Interviewer: The target is orotidine 5'-phosphate decarboxylase: MTARDRLIVGLDVPNLQEAEKVVSALGDDILYYKIGYQLAFAGGLEFARDLAKDGKKIFLDMKLLDIDNTVASGVENIVKMGMSMLTLHAYPKAMKAAVAAAKGSDLCLLGVTVLTSMDEEDLIAAGYEYDPHTLVLRRAEQALLAGMGGIVCSAEEASAVRKIIGPDMALVTPGIRPAGSDKGDQKRVMTPAEGIRAGSSHLVVARPIVKAADPREAARAILAEMDAAL

The starting minibinder is: GDDDDDDDSDDDSSSSRRERVKRMFISMSEEEQDRMFYKYERYFESDGSGSDSDDDKEDIRIAKEFWKVLMEEIKEVGNR

A model of the two together, with the target as the first chain:
Amino acid sequence: MTARDRLIVGLDVPNLQEAEKVVSALGDDILYYKIGYQLAFAGGLEFARDLAKDGKKIFLDMKLLDIDNTVASGVENIVKMGMSMLTLHAYPKAMKAAVAAAKGSDLCLLGVTVLTSMDEEDLIAAGYEYDPHTLVLRRAEQALLAGMGGIVCSAEEASAVRKIIGPDMALVTPGIRPAGSDKGDQKRVMTPAEGIRAGSSHLVVARPIVKAADPREAARAILAEMDAAL
Amino acid sequence: GDDDDDDDSDDDSSSSRRERVKRMFISMSEEEQDRMFYKYERYFESDGSGSDSDDDKEDIRIAKEFWKVLMEEIKEVGNR
Repeated sequence: MTARDRLIVGLDVPNLQEAEKVVSALGDDILYYKIGYQLAFAGGLEFARDLAKDGKKIFLDMKLLDIDNTVASGVENIVKMGMSMLTLHAYPKAMKAAVAAAKGSDLCLLGVTVLTSMDEEDLIAAGYEYDPHTLVLRRAEQALLAGMGGIVCSAEEASAVRKIIGPDMALVTPGIRPAGSDKGDQKRVMTPAEGIRAGSSHLVVARPIVKAADPREAARAILAEMDAAL
Repeated sequence: GDDDDDDDSDDDSSSSRRERVKRMFISMSEEEQDRMFYKYERYFESDGSGSDSDDDKEDIRIAKEFWKVLMEEIKEVGNR
């Protein structure tokens, strides 16, 4: 796999017009896109299906959370859409149901362990007995045992998670920014090269590409950095 | 004059409810969304035994509606 197979451009834009503009500007340089709630609720699910029919790979970042039958039904419908990756919350019963529902497809199921907005106090208040780091590792192990395709986690935790899940599972890391970019609001931002060296198989980059004056040039620079680190 | 808009789309309470739920959820901060999801996860695993405040009950209700709407949207697109 080259950098083109590993770089996921996050379409963190409010509408289809902006999404289409970005996808058009990036052309054949970018294979993989992530679609989250914002765009999904603005017609982005049909857009995702259309992009997949045109040969793109789509990471549908829906973080499914429901009883096992409902999760399985959602997964079956997402398989029909031709998606390449799908997130769900990493609790064992739902993960097992999702794996069964995706059987025979190419859909890579990703476990969401702990959302980056949650600190130790938040988890304790919600009734969890583990700190965020420990909970991430426990849920990563549960995802491995359930037969999931991979994990979404921060670049800071990627090395430890890789040790748990082994070499074959996907490890998808959001929040990556190129060297020299503005780090203003985040202490735990890693570069593309650092993410690859930490053990991530895929990197999600949004604003540094989508909000760049020239998205194609920004994407090519990131691809080159990733290729050099592989 | 004006266009007489005879499109009575507001008589479909299910479609109107789905749009309201989507707008409500997107208007929340990421931190508010995450807290709601973790309350729902705890409630889901505990079968509601840990919910003891009116605010928790409302957050769980919103989370249930959100996931219902998301699953309906996915089903509709997957079946087309």

Designer: Every structure and binding outcome here is a computed prediction, not a measurement.

Interviewer: Does E41→S + E73→M + G78→S make this a weaker binder?

Designer: Not weaker, just equivalent in the prediction, so the starting design remains the baseline. In binder helix 2, S41 still touches target L65 but loses glutamate's hydrogen bond to Y128 and salt bridge to R139. In helix 3, M73 reaches target F41 and L45, and S78 hydrogen-bonds to target N77. Gains and losses may cancel.

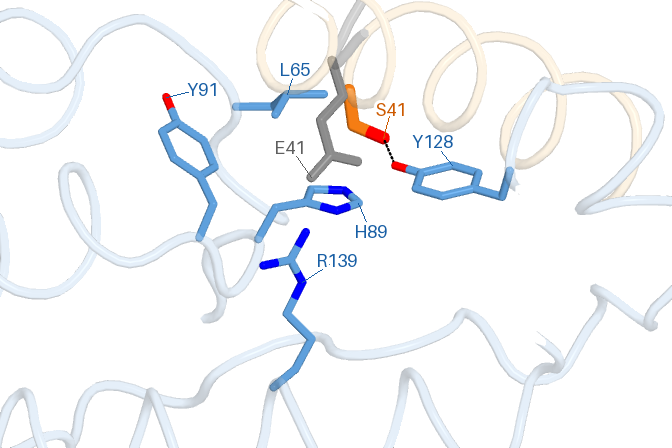
E41→S near target L65, Y128 and R139, with the old side chain gray, the new one orange and target residues blue. Here and below, any dashes link polar atoms that lie close in one sampled model; a bond that most other predictions lack is treated as absent in the text.

Interviewer: Is the binder improved by D34→L + R42→E + F44→I?

Designer: It appears not; predicted binding hardly changes, and the baseline stays. Along helix 2, L34 keeps target L115 but loses M118 and the hydrogen bond to S117. E42 leaves target G127, and I44 loses target I67. Those contacts seem dispensable here, though new packing elsewhere may compensate.

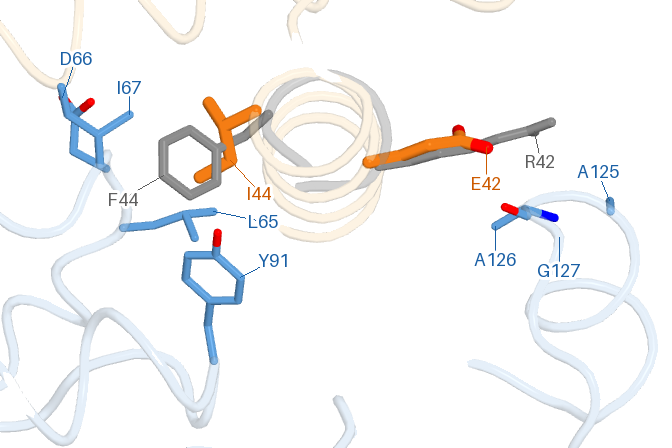
F44→I and R42→E beside target D66, I67, Y91 and G127.

Interviewer: Does the R35→M + R42→H candidate bind more tightly than the baseline?

Designer: No, it is modelled to bind about as tightly, and is not adopted. Neutral M35 gives up the salt bridge to target D122 and only grazes M118. H42 keeps target G127 and adds Y128, perhaps offsetting that loss.

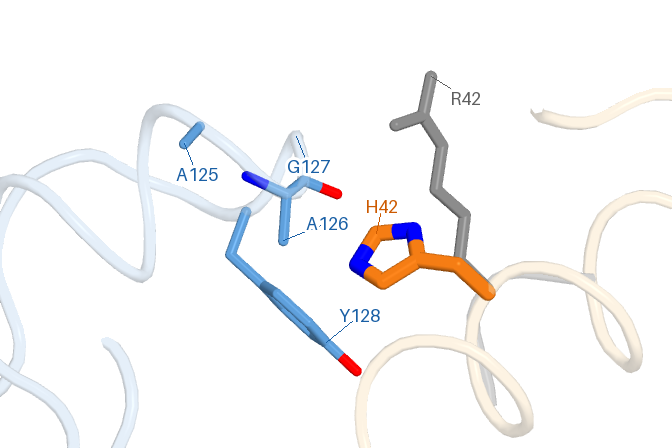
R42→H beside target A126, G127 and Y128.

Interviewer: R35→Y + Y40→K + N79→Y: keep or toss?

Designer: Toss; predicted binding worsens sharply. Y35 loses the salt bridge to target D122, and Y79, in helix 3, loses the hydrogen bond to target K80. K40 trades aromatic packing on target L65 for a hydrogen bond to its backbone. Binder Y38 also comes away from target L115 and Y128, so several losses could contribute.

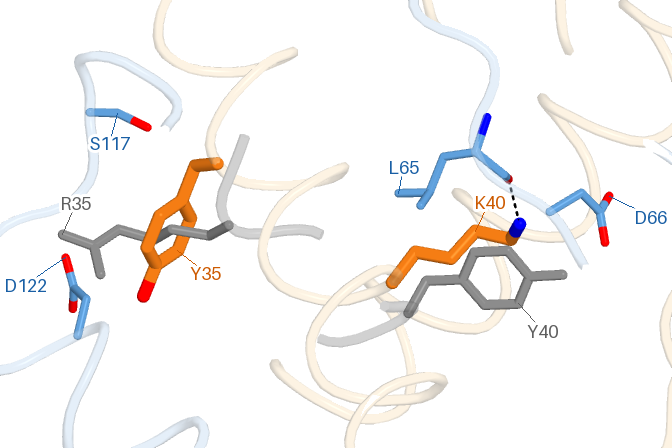
Y40→K and R35→Y with target L65, D66, S117 and D122.

Interviewer: Might K22→A + W67→K weaken binding?

Designer: It is predicted to be equivalent, so the baseline stands. In helix 1, even the small A22 touches target F41. In helix 3, tryptophan lies across target K63, L64 and L65; K67 keeps the L65 contact and hydrogen-bonds to target Y37 and the K63 backbone. Polar bonds may stand in for the ring's packing.

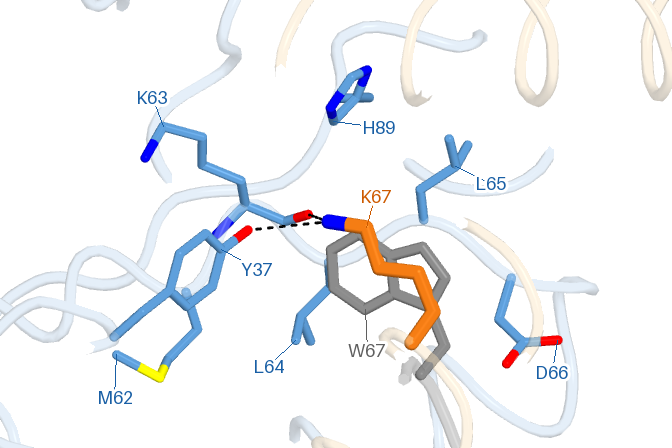
W67→K among target Y37, K63, L64 and L65.

Interviewer: Does F44→Y + K75→E improve the binder?

Designer: Apparently not; computed binding is about the same, and neither substitution is kept. Y44 preserves the ring's packing and adds hydrogen bonds to the backbone of target D66 and I67, while E75 in helix 3 largely withdraws from target N77. New hydrogen bonds need not pay, since polar groups give up water to form them.

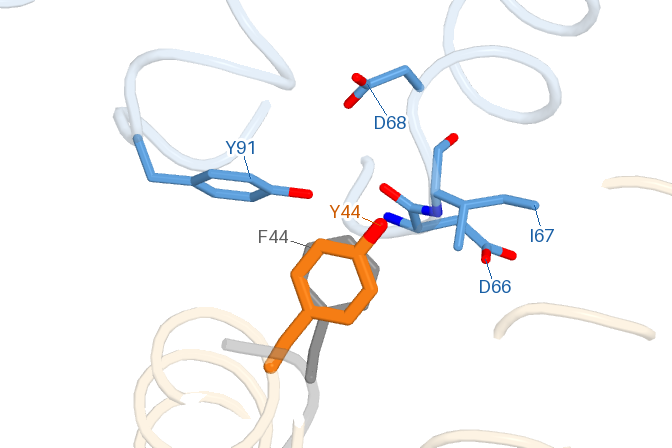
F44→Y beside target D66, I67 and Y91.

Interviewer: Does E30→N + E45→Q give tighter binding than the baseline?

Designer: No, the prediction is level, and the baseline holds. Both positions lie in helix 2. Residue 30 only brushes target S117 either way, and Q45 settles against target Y91 without evident benefit.

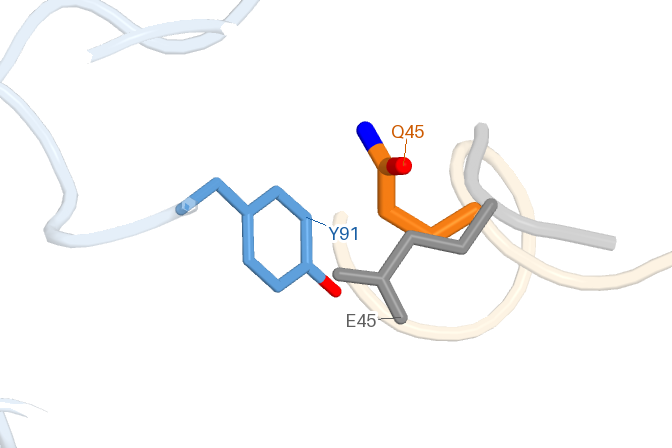
E45→Q next to target Y91.

Interviewer: I26→L + Y38→M: keep or toss?

Designer: Keep; predicted binding improves, making this the baseline. In helix 1, L26 extends from target F41 to Y37 and Q38. In helix 2, M38 retains target Y128 but loses L115, M118 and L123, including a hydrogen bond to the L115 backbone. Binder W67 gains one to the backbone of target L65. Leucine's different branching may fit the aromatic patch better, but neither substitution is tested alone.

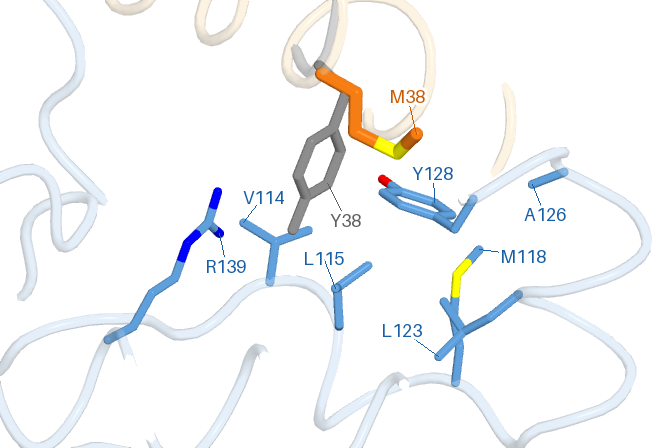
Y38→M among target L115, M118, L123 and Y128.

Interviewer: Is complex formation favored or disfavored by L26→I + Y40→N + E41→F + E45→L?

Designer: Strongly disfavored in the prediction, so the candidate is dropped. I26 retreats to target F41 alone, and N40 scarcely reaches target L65. In the baseline, binder E41 and E45 both form salt bridges with target R139. Their hydrophobic replacements touch target Y128 but cannot balance that charge, which may add to the cost of lost packing.

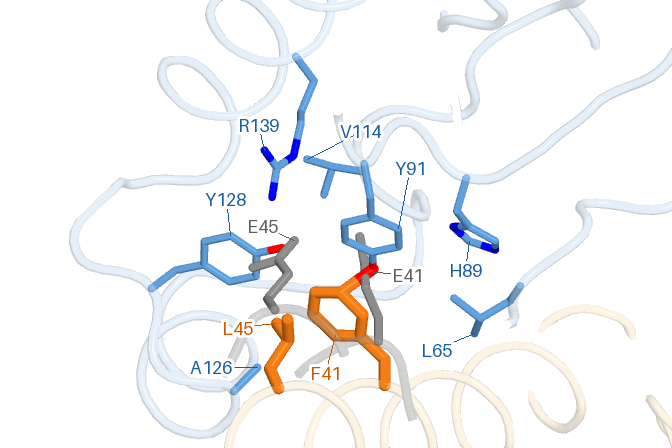
E41→F and E45→L near target L65, Y91, Y128 and R139.

Interviewer: Is F37→Y + Y40→R + F44→M + L70→D predicted to bind more strongly?

Designer: No, it is predicted to bind far more weakly and is discarded. It has no reliable placement on the target, so its contacts are unknown. In the baseline, binder F37 meets target Y37, binder Y40 and F44 meet target L65, and L70 in helix 3 meets target F41 and M62. Putting charges at 40 and 70 against such nonpolar surfaces is a plausible cause.

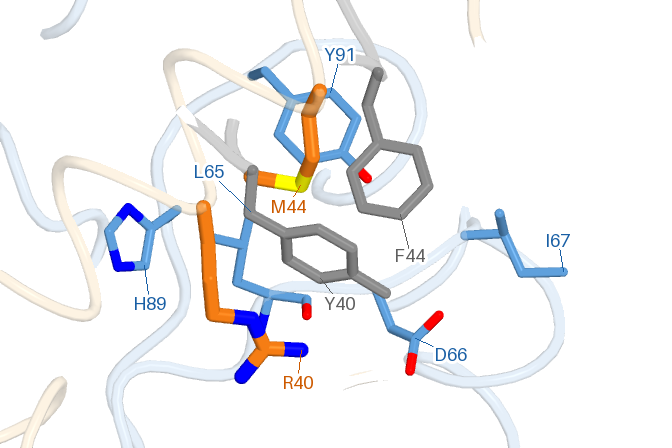
F44→M and Y40→R laid onto the baseline's pose, near target L65, D66, I67 and Y91.

Interviewer: Would F25→E + E45→L + V77→A make a weaker binder?

Designer: Yes, weaker by prediction, so the baseline stays. In helix 1, E25 exchanges target Y37 for Q38, and neighboring binder L26 loses target Y37 and F41. L45 touches target Y91 but forfeits the R139 salt bridge, while A77 in helix 3 keeps most of valine's contacts. Disrupted aromatic packing and lost charge pairing may both matter.

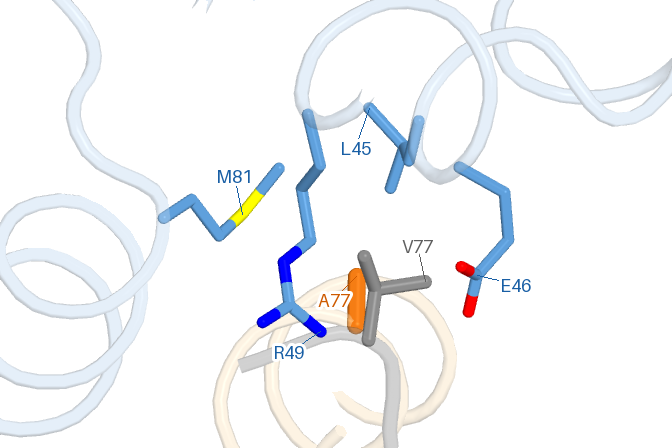
V77→A beside target L45, E46, R49 and M81.

Interviewer: Is the binder improved by R42→H + F44→L + G78→A?

Designer: It appears so; computed binding improves, and this becomes the baseline. Where arginine only grazes target Y128, H42 nestles against A126, G127 and Y128, with hydrogen bonds to that loop. L44 keeps target L65, D66 and Y91 but loses I67. A78 adds packing on target N77 and K80, and alanine generally suits helices better than glycine. R42→H brings no gain in its earlier pairing, so the combination or background may matter.

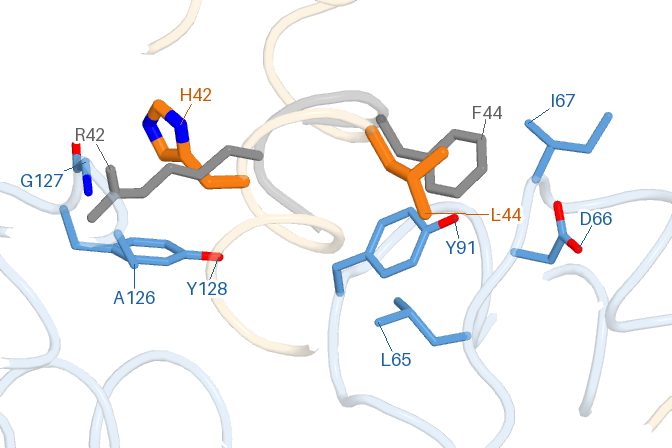
F44→L and R42→H with target L65, Y91, G127 and Y128.

Interviewer: Does R18→I + E31→H + R80→Q bind more tightly than that baseline?

Designer: No, about as tightly in the model, and it is set aside. Binder position 18 makes no lasting contact either way. H31 in helix 2 hydrogen-bonds to target D122, but binder R35 loses its salt bridge there. At the binder's end, Q80 replaces a salt bridge to target E46 with a hydrogen bond. These look like even trades.

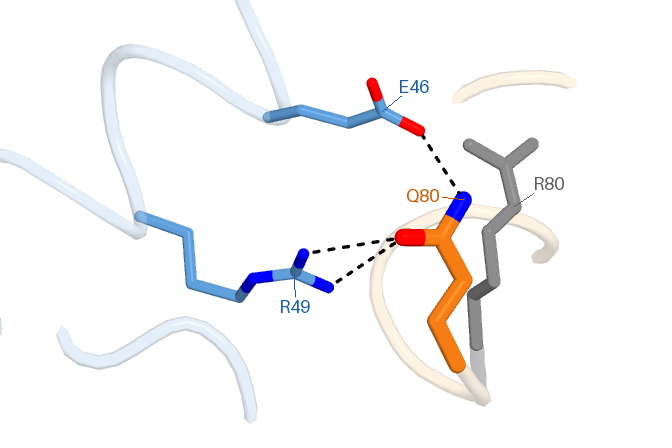
R80→Q beside target E46 and R49.

Interviewer: E30→I + Y40→E + V77→K: keep or toss?

Designer: Toss; predicted binding is much worse, and the complex is too uncertain to read contacts from. In the baseline, E30 is peripheral, Y40 rests on target L65, and V77 sits against target L45, E46 and M81. Charged side chains at 40 and 77 may be poor partners for those leucines and that methionine.

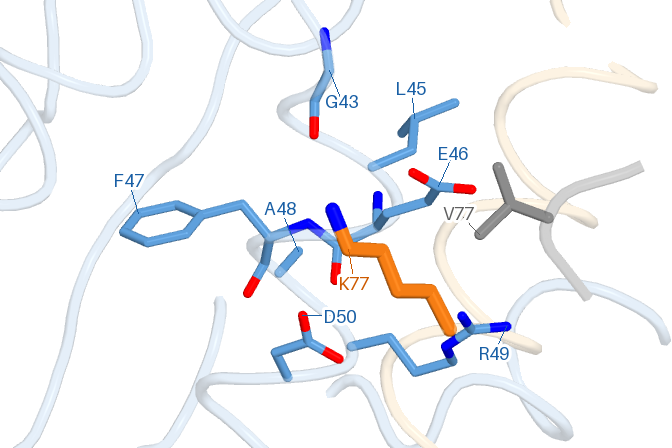
V77→K laid onto the baseline's pose, near target L45, E46 and R49.

Interviewer: Does E31→K + F37→R + W67→K + R80→Q favor or disfavor the complex?

Designer: Neither; predicted formation is unaffected, and the baseline remains. K31 gains a salt bridge to target D122. R37 leaves target Y37 and lies along K63, L65, H89 and L115, with its positive charge close to that of K63. K67 again hydrogen-bonds to target Y37 and the K63 backbone, while Q80 loses the salt bridge to target E46. Attractions and penalties may balance.

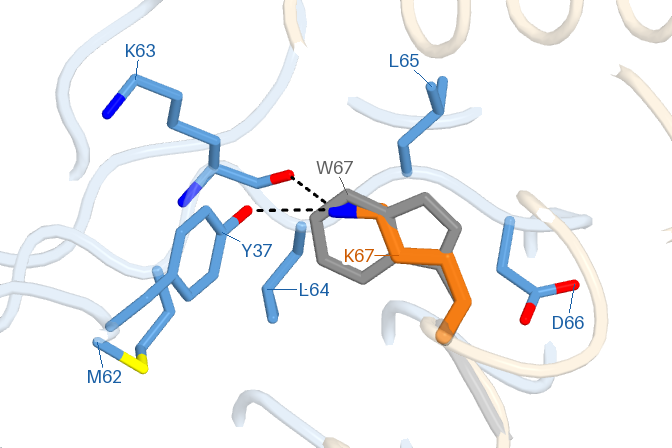
W67→K near target Y37, M62, K63 and L65.

Interviewer: Is K22→V + E41→L + L44→F + F66→Y expected to bind more strongly?

Designer: No, far more weakly by prediction, so it is dropped. V22 and Y66 keep their aromatic partners, and F44 restores a previously tolerated residue. L41 loses hydrogen bonds to target H89 and Y128 and the R139 salt bridge, while binder F37 and M38 leave target L115. Since serine at 41 is tolerated earlier, the trouble may be a bulky nonpolar group at a polar site, though nothing isolates it.

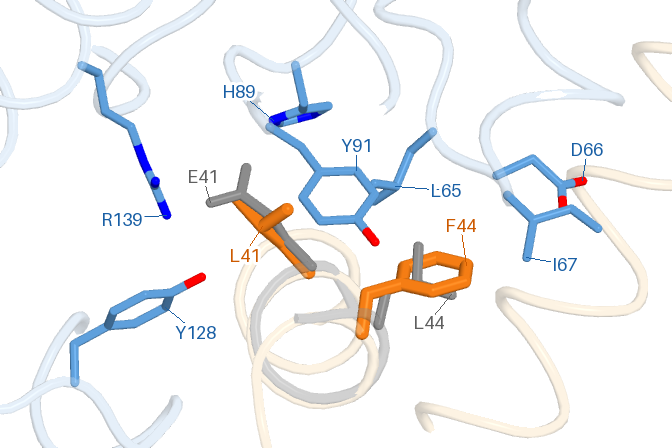
E41→L and L44→F among target L65, H89, Y91, Y128 and R139.

Interviewer: Could you tell me whether F25→M + E31→M weakens binding?

Designer: It comes out equivalent in the prediction, leaving the baseline in place. M25 loses the contact with target Y37, and M31 only skims target S117. The contacts do not explain why these losses cost so little.

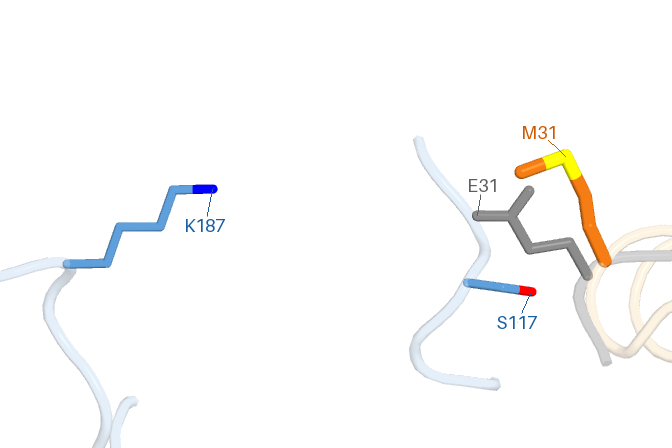
E31→M near target S117 and K187.

Interviewer: Is the binder improved by R35→M + W67→H + M71→H + R80→Q?

Designer: It appears so; predicted binding strengthens, and the substitutions are kept. M35 exchanges the salt bridge to target D122 for packing across M118, D122, A125 and A126. The smaller H67 retains only target L65, H71 keeps methionine's contacts with target L64 and T70, and Q80 hydrogen-bonds to target R49 without the E46 salt bridge. M35 packs more broadly than in its earlier candidate, which may help, but its share cannot be separated from the rest.

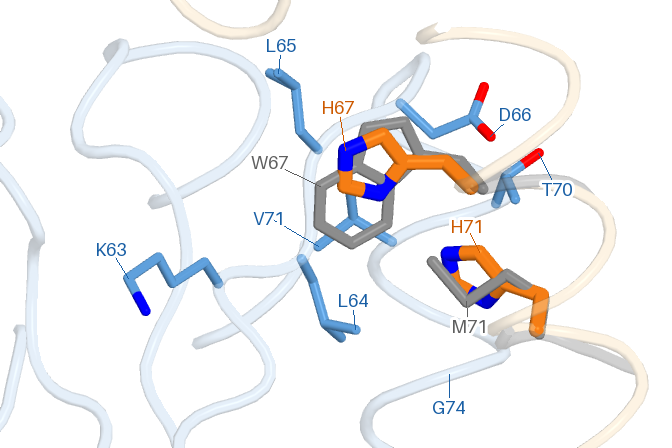
W67→H and M71→H beside target K63, L64, L65 and T70.

Interviewer: Which design is best overall?

Designer: That last candidate, predicted to bind far better than the start. It carries I26→L + R35→M + Y38→M + R42→H + F44→L + W67→H + M71→H + G78→A + R80→Q.

Its sequence is: GDDDDDDDSDDDSSSSRRERVKRMFLSMSEEEQDMMFMKYEHYLESDGSGSDSDDDKEDIRIAKEFHKVLHEEIKEVANQ

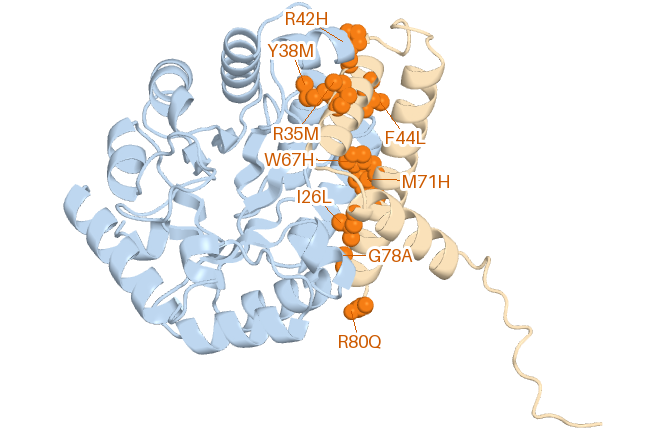
The final complex, with the target pale blue, the binder pale orange and side chains that differ from the start as orange spheres.

Interviewer: What does this target want from a binder?

Designer: The predictions favor broad nonpolar packing with a few well-placed polar groups. Binder L26, F66 and L70 cover the patch around target Y37 and F41, binder Y40 and L44 cover target L65, and binder V77 sits against target L45 and M81, with a small A78 alongside. Flexible methionines at 35 and 38 meet the surface around target M118. On the polar side, binder E41 and E45 pair with target R139, and H42 hydrogen-bonds to the target's G127 and Y128 loop. Binder positions 31, 67 and 80 accept varied side chains.

The predictions argue against replacing binder Y40 with a charged or small polar residue, putting bulky hydrophobics at 41 or leucine at 45, and charging 70 or 77. Every candidate with such a change fares worse, although each also carries other substitutions.